Scientist: A tryptophan sits among acidic residues on the strands of this site, with greasy helical residues completing the surface. The target is ribonuclease E inhibitor RraB from Antarcticibacterium, possibly just one domain: MKYLNRIVISLFKSLGGNMMEKHPITHWFYFQEKKDLLKFEVHMNQIGFSTMGKDLERKSANDKFLLIVGRVEKLNEDSINFDTEDFIEIAAEYRGEYDGWETQIDN

The starting design is a 72-residue minibinder: NEEVSEETIEELEEQARELAAEVMRFMKEGEKIRKSSGDFEAIREYRREKRAALEELAEVLMLIAELKRRMQ

Co-folded model of the target and the binder:
């Protein structure tokens, strides 16, 4: 994950991103069970994240439920690496999977 | 053959540039997909494709670094 984070940060800079400003950053999670997603959402809201999107419909047997949470923060490599590792562990406690982060790129 | 190794690195670097361009296109288009579709199936497919391109880029970059280290 750390190497992937470094690559994405490098590409963010190449697209004109300002590393010294705070940006909306979204974090993406998948769950097999709706109840686990909802409990995880409560936890993430309590620690300062806003829910940015939620897909609770199962289109096929293999589909997972999706939760997107976000906050405004600086895109700092050390901070995002810490968050990435922490989110993998927290998601696993709720039987969820962390799928990574995105930030908004303005044209 | 040192010449073969350098040509291999150059080929991998071109592949990396193409993958980086692909990932950057995904990064620019992601918000538009979320805003315009409202279709979580399209959003899920976008995420899968972006992740695959990013992981392939990472693999190519790691191989380039390894080959360069071996030449030193």
């Amino acid at each position: 994950m750390k190497y992937l984070n470094r690559i994405v940060i490098s590409l963010f800079k190449s697209l004109g991103g300002n590393m010294m400003e705070k940006h909306p950053i979204t974090h993406w999670f998948y769950f097999q069970e709706k109840k686990d997603l909802l409990k995880f959402e409560v936890h993430m809201n309590q620690i300062g994240f806003s829910t940015m999107g939620k897909d609770l419909e199962r289109k096929s047997a293999n589909d997972k439920f999706l939760l997107i949470v976000g906050r405004v923060e600086k895109l700092n490599e050390d901070s995002i690496n810490f968050d990435t590792e922490d989110f993998i562990e927290i998601a696993a406690e709720y039987r969820g999977e962390y799928d990574g982060w995105e930030t908004q790129i303005d044209n | 053959n040192e010449e073969v190794s350098e040509e291999t690195i150059e080929e991998l670097e071109e592949q990396a540039r193409e993958l980086a361009a692909e990932v950057m296109r995904f990064m620019k288009e992601g918000e538009k997909i979320r805003k315009s579709s409202g279709d979580f199936e399209a959003i899920r497919e976008y995420r899968r494709e972006k992740r695959a391109a990013l992981e392939e880029l990472a693999e190519v970059l790691m191989l380039i670094a390894e080959l360069k280290r071996r030449m030193q």

How do they meet?

Colleague: Binder helices 1 and 2 cover the target's helical patch, while basic residues on helix 2 reach target D55, D99 and E102. Every structure and binding outcome here is computed, with no measured affinity behind it. Each round mutates the baseline, the best binder so far.

Scientist: What do M24W, K32L, F40L and R51M do?

Colleague: Computed binding goes down sharply. On helix 1, W24 trades target L11 for I105, while position 32 stays off the interface. On helix 2, L40 loses target L66, and uncharged M51 gives up arginine's salt bridge and backbone hydrogen bond to target D99. Any of these losses could contribute.

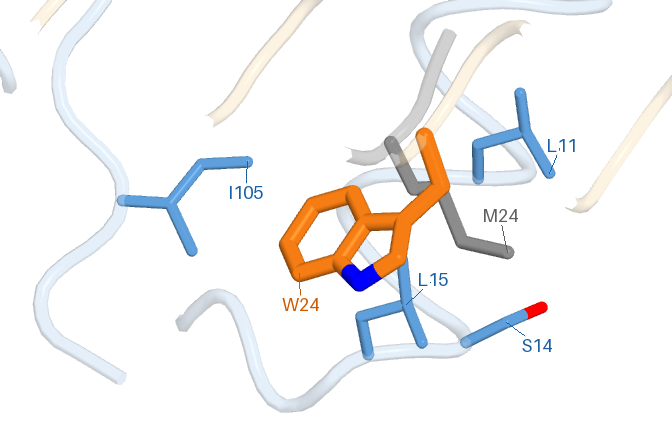
M24W near target L11, L15 and I105, with the old side chain gray, the new one orange and target residues blue. Here and below, any dashes link polar atoms that lie close in one sampled model; only those that persist from model to model count as bonds in the text.

Scientist: And E55V with L61E, on helix 2?

Colleague: The pair is predicted to be harmless, though no help, so the baseline stays. Binder position 55 only grazes target L4 either way, and position 61 moves from target I7 to Y3. Both may be peripheral enough to tolerate changes in charge.

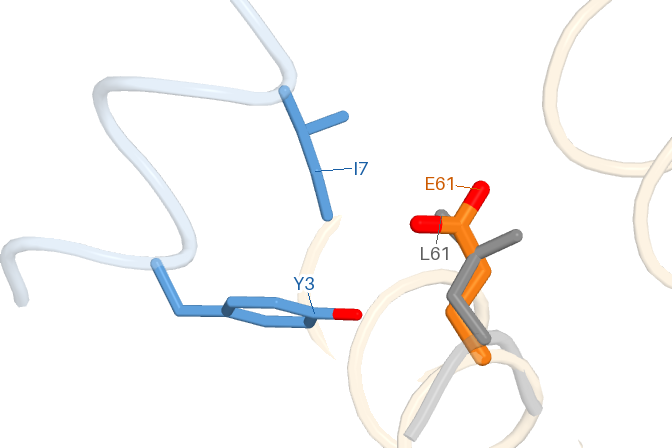
L61E beside target Y3 and I7.

Scientist: What about Y46F, K50E, L54F and A58S, along that helix?

Colleague: The modelled interaction gets weaker. Without its hydroxyl, F46 loses the hydrogen bond to target E102, and E50 replaces a salt bridge to that glutamate with a like charge. F54 keeps target L4 and V8 but loses I7, while S58 still touches target Y3.

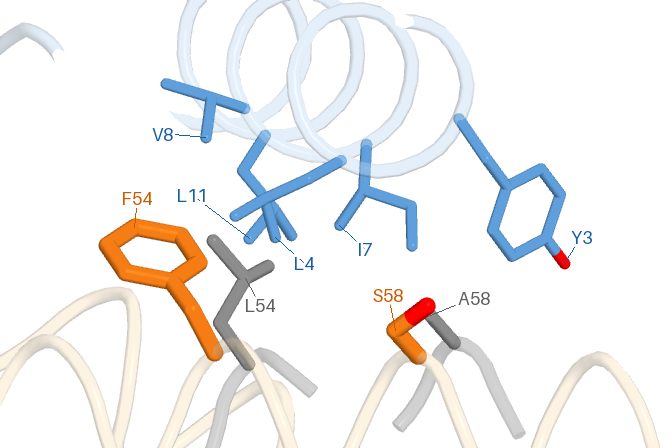
L54F and A58S with target Y3, L4, I7 and V8.

Scientist: How do V4A, K28L, D39S and F40M fare?

Colleague: They are predicted to be helpful, and all enter the baseline. On helix 1, L28 keeps target L15 and adds I105, plausibly because leucine suits those greasy partners better than lysine. M40 retains target D55 and L66. Neither A4 nor the loop residue S39 makes steady contact, and no mutation can be credited alone.

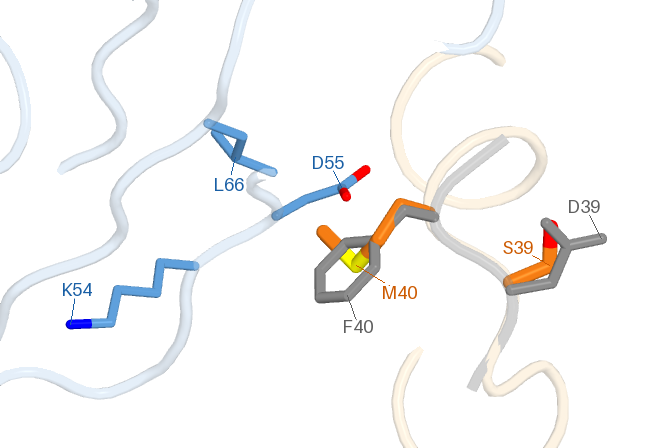
F40M and D39S near target K54, D55 and L66.

Scientist: What happens with L28F and R47K?

Colleague: The design is much less likely to bind, by the model. F28 leaves target L15 and I105 for N107, giving up greasy packing. On helix 2, K47 keeps arginine's links to target W28, D99 and E102, so the contacts show no clear cost there.

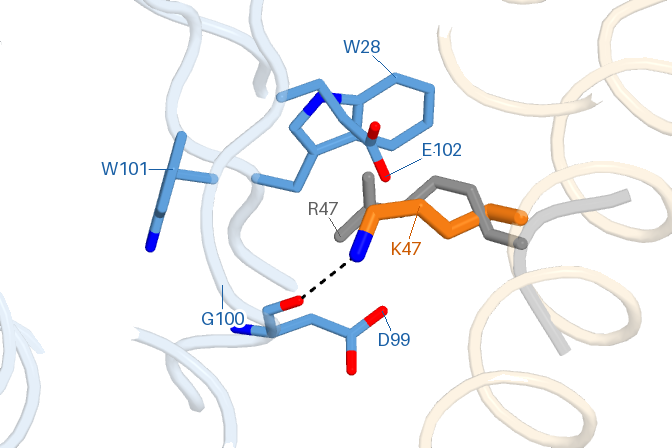
R47K among target W28, D99 and E102.

Scientist: And I43P, R47E, K50Y and R51D, all in helix 2?

Colleague: Computed binding drops steeply, and the model cannot place the binder reliably. Proline may disrupt the helix where I43 meets target W28. Three positive charges also disappear and two negative ones arrive facing target D99 and E102, so repulsion is plausible.

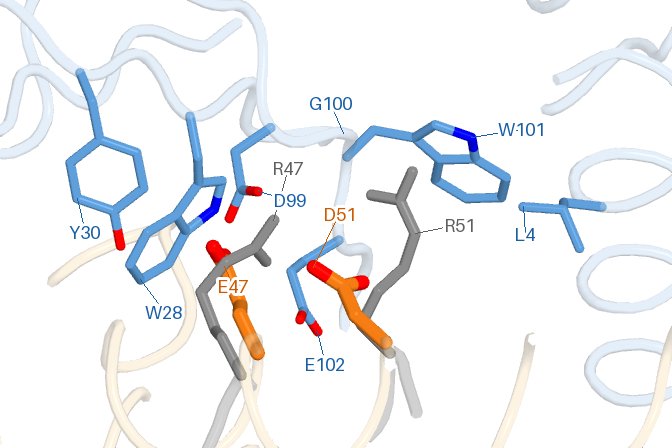
R47E and R51D laid onto the baseline's pose, near target W28, D99 and E102.

Scientist: What does R44Q with R47F give?

Colleague: A weaker modelled interaction. Binder R44 touches target Y30, pairs with D55 and hydrogen-bonds to the K64 backbone, whereas Q44 just rests on L66. F47 lies against target W28, D99 and G100 but cannot form salt bridges. Packing apparently doesn't replace those polar links.

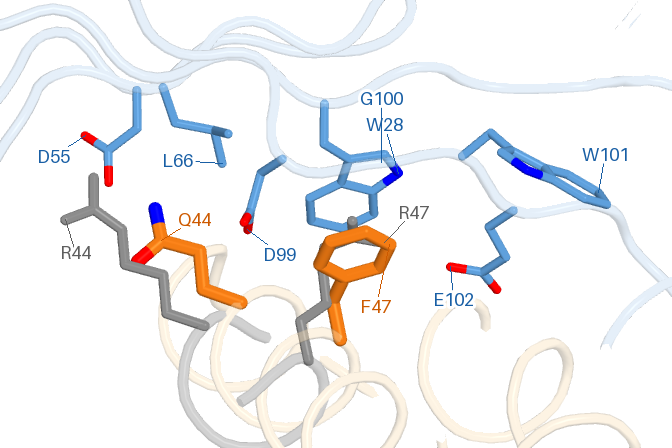
R47F and R44Q with target W28, D55, L66 and D99.

Scientist: Suppose L28F comes with I43L?

Colleague: That is predicted to be harmful. This time F28 keeps target L15 and I105, and L43 still meets target W28. The contacts don't explain the decline, though side-chain shape might.

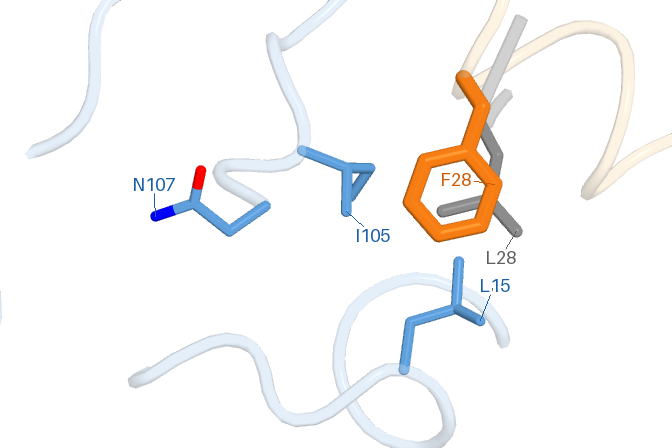
L28F near target L15, I105 and N107.

Scientist: How about R51K with L54F?

Colleague: Computed binding goes down a long way. K51 gains a salt bridge and backbone hydrogen bond to target D99, which the baseline's arginine only brushes. But F54 again loses target I7, suggesting that a rigid ring fits this patch less well than leucine.

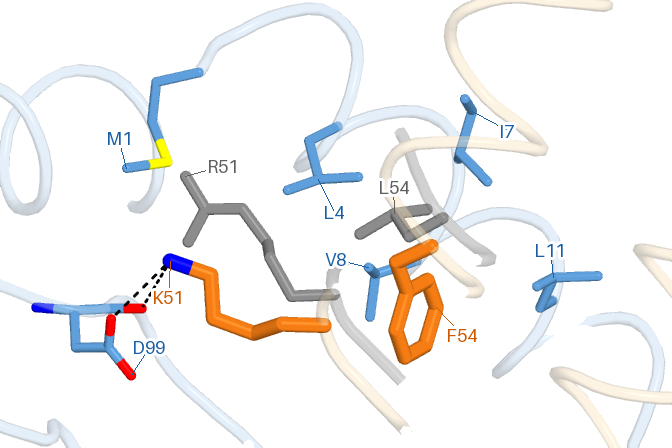
L54F and R51K with target L4, I7, V8 and D99.

Scientist: And V23Y, M24F, R44Y and A58M?

Colleague: The modelled interaction gets far weaker, and the binder shifts position. Y23 on helix 1 loses target L11, F24 trades target L15 for V8, and M58 loses target Y3. Y44 hydrogen-bonds to target D55 but has no salt bridge. Binder M27 also leaves target L11, F12 and L15, so the added bulk may be displacing the helices.

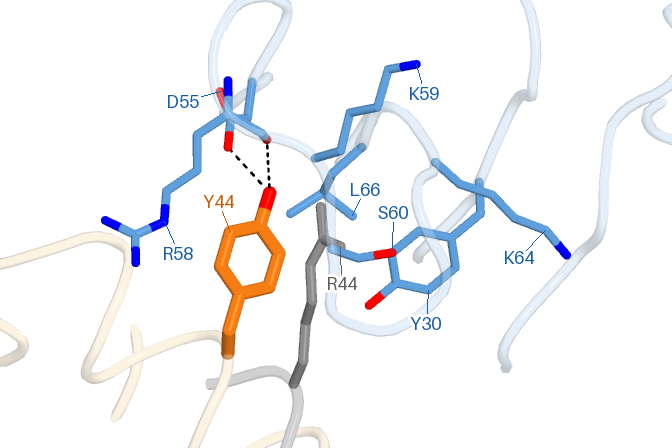
R44Y among target D55, R58, S60 and L66.

Scientist: What comes of E31L with R44K?

Colleague: Computed binding is essentially unchanged, and the baseline stands. L31 on helix 1 settles against target Q104, which glutamate only skims. K44 loses the hydrogen bond to the target's K64 backbone but keeps Y30 and the D55 salt bridge, so positive charge may be what counts there.

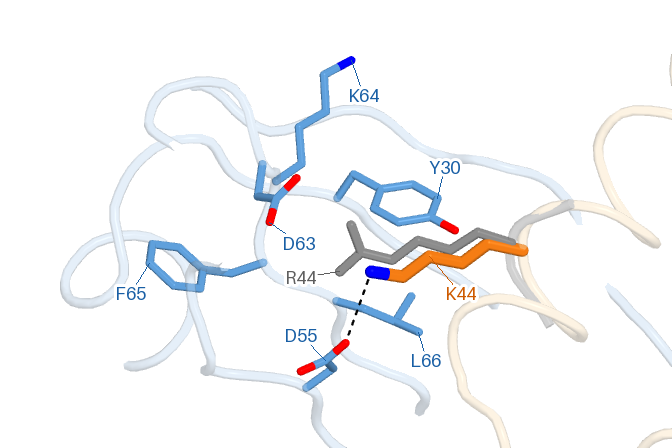
R44K near target Y30, D55 and K64.

Scientist: What about M24I with L54F?

Colleague: By the model, binding becomes far less likely, with no dependable placement. In the baseline, M24 covers target L11 and L15, and L54 covers target L4, I7 and V8. The replacements are greasy too, which suggests that shape matters.

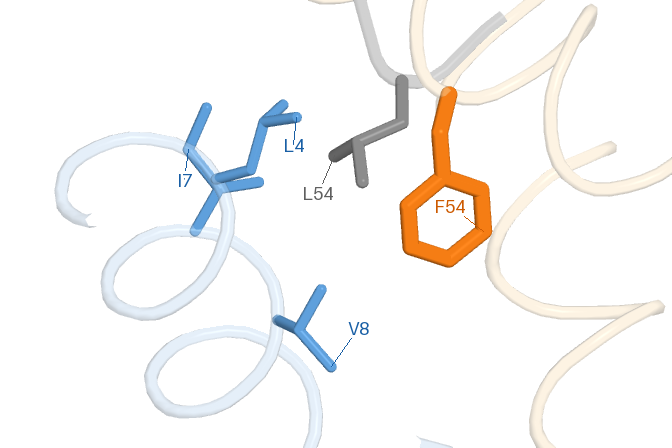
L54F with target L4, I7 and V8.

Scientist: And I33V with K50Y?

Colleague: Computed binding goes up, and both are carried forward. Position 33 on helix 1 has no steady target contact before or after. Y50 lies against target E102 in place of lysine's salt bridge, so that particular bridge seems dispensable. The contacts don't clearly explain the gain.

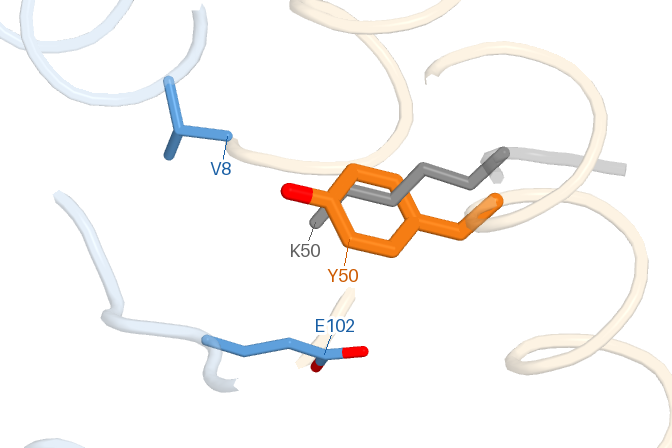
K50Y near target V8 and E102.

Scientist: What do F26Y and G30K do on helix 1?

Colleague: The modelled interaction gets stronger, and both join the baseline. F26 has no steady partner, but tyrosine's hydroxyl hydrogen-bonds to target E102. Where glycine only grazes target Q104, K30 forms a salt bridge with E102 and a hydrogen bond to the T103 backbone. These links probably outweigh binder Y50 leaving that glutamate and binder E31 lying near it.

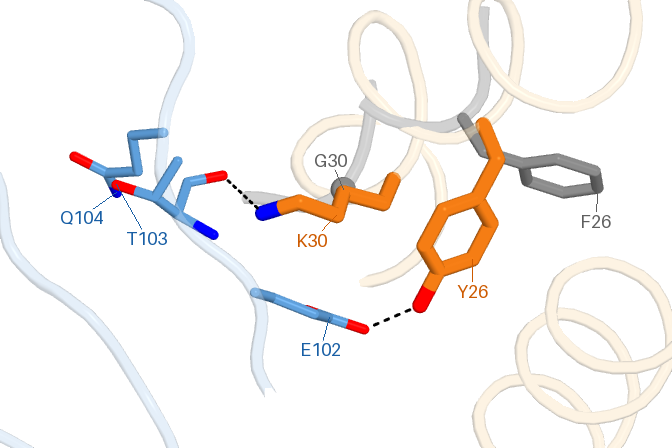
G30K and F26Y with target E102, T103 and Q104.

Scientist: How do Y26F, R44K, R47K and L57H compare?

Colleague: They are predicted to be very harmful. F26 loses target E102, and K47 loses its salt bridge to it. K44 keeps target D55 but loses the K64 backbone. On helix 2, the more polar H57 scarcely reaches target I7, which leucine covers. The thinner network around the glutamate is one plausible cause.

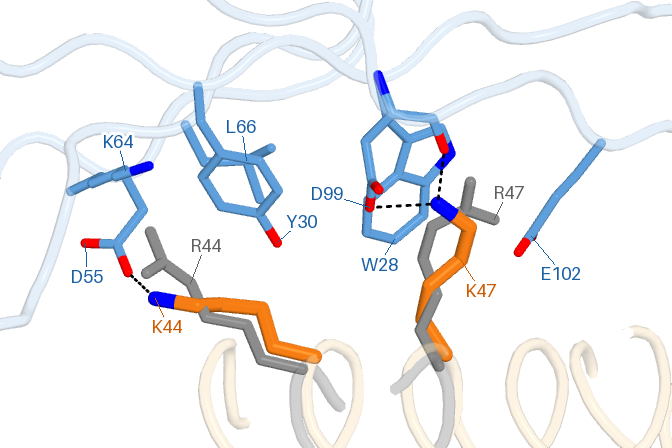
R47K and R44K among target W28, D55, D99 and E102.

Scientist: And M24F with R34Y?

Colleague: Computed binding falls sharply. F24 keeps target L11 and L15 and adds S14, but binder L28 loses target I105, and binder L57 loses target I7. Further along helix 1, Y34 stays on target W28 but swaps a salt bridge to E102 for a hydrogen bond. Either bulk or lost charge could be responsible.

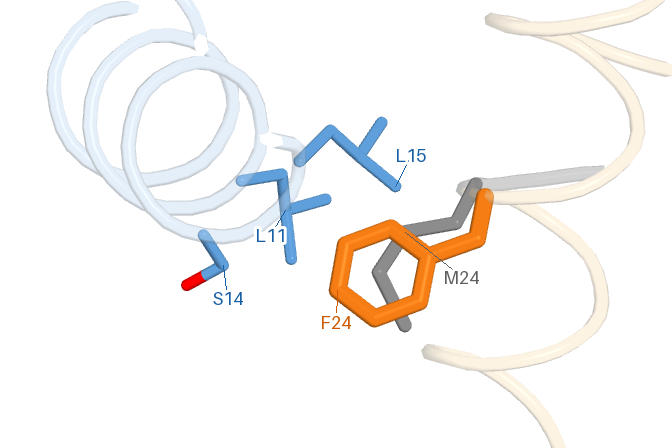
M24F beside target L11, S14 and L15.

Scientist: What about M24W with R47K?

Colleague: The design is far less likely to bind, by the model. W24 keeps target L15 but loses L11. K47 holds target D99 without bridging to E102, and binder Y26 loses that glutamate too. Arginine's broader charged group may span the two acids more easily.

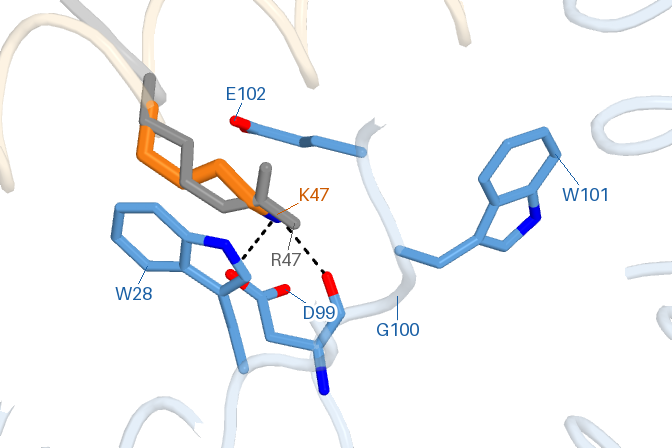
R47K with target W28, D99 and E102.

Scientist: Which design is best overall?

Colleague: The one carrying V4A, F26Y, K28L, G30K, I33V, D39S, F40M and K50Y, with a confident modelled interface and far stronger predicted binding than the start: NEEASEETIEELEEQARELAAEVMRYMLEKEKVRKSSGSMEAIREYRREYRAALEELAEVLMLIAELKRRMQ

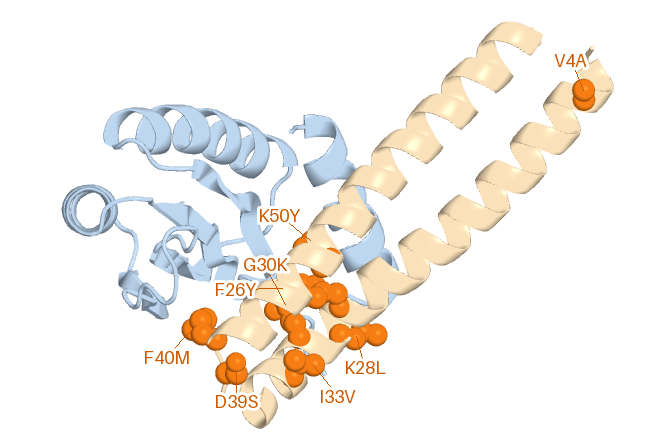
The final complex, with the target pale blue, the binder pale orange and side chains that differ from the start as orange spheres.

Scientist: So what does this target want from a binder?

Colleague: The predictions favor nonaromatic, greasy side chains on its helical patch: binder V23, M24, M27 and L28 over target L11, F12, L15 and nearby I105, and binder L54 and L57 around target I7. Its acidic strands call for positive charges and hydrogen-bond donors. Binder Y26, K30, R34 and R47 surround target E102, with both arginines also resting on target W28. Binder R47 and R51 meet target D99, and arginine, or perhaps lysine, at binder position 44 pairs with target D55.

The predictions argue against aromatic rings at binder positions 24, 28 and 54, replacing M24 or R47 even conservatively, and placing acids opposite target D99 and E102. Those mutations always come in combination, so their individual effects remain inferences.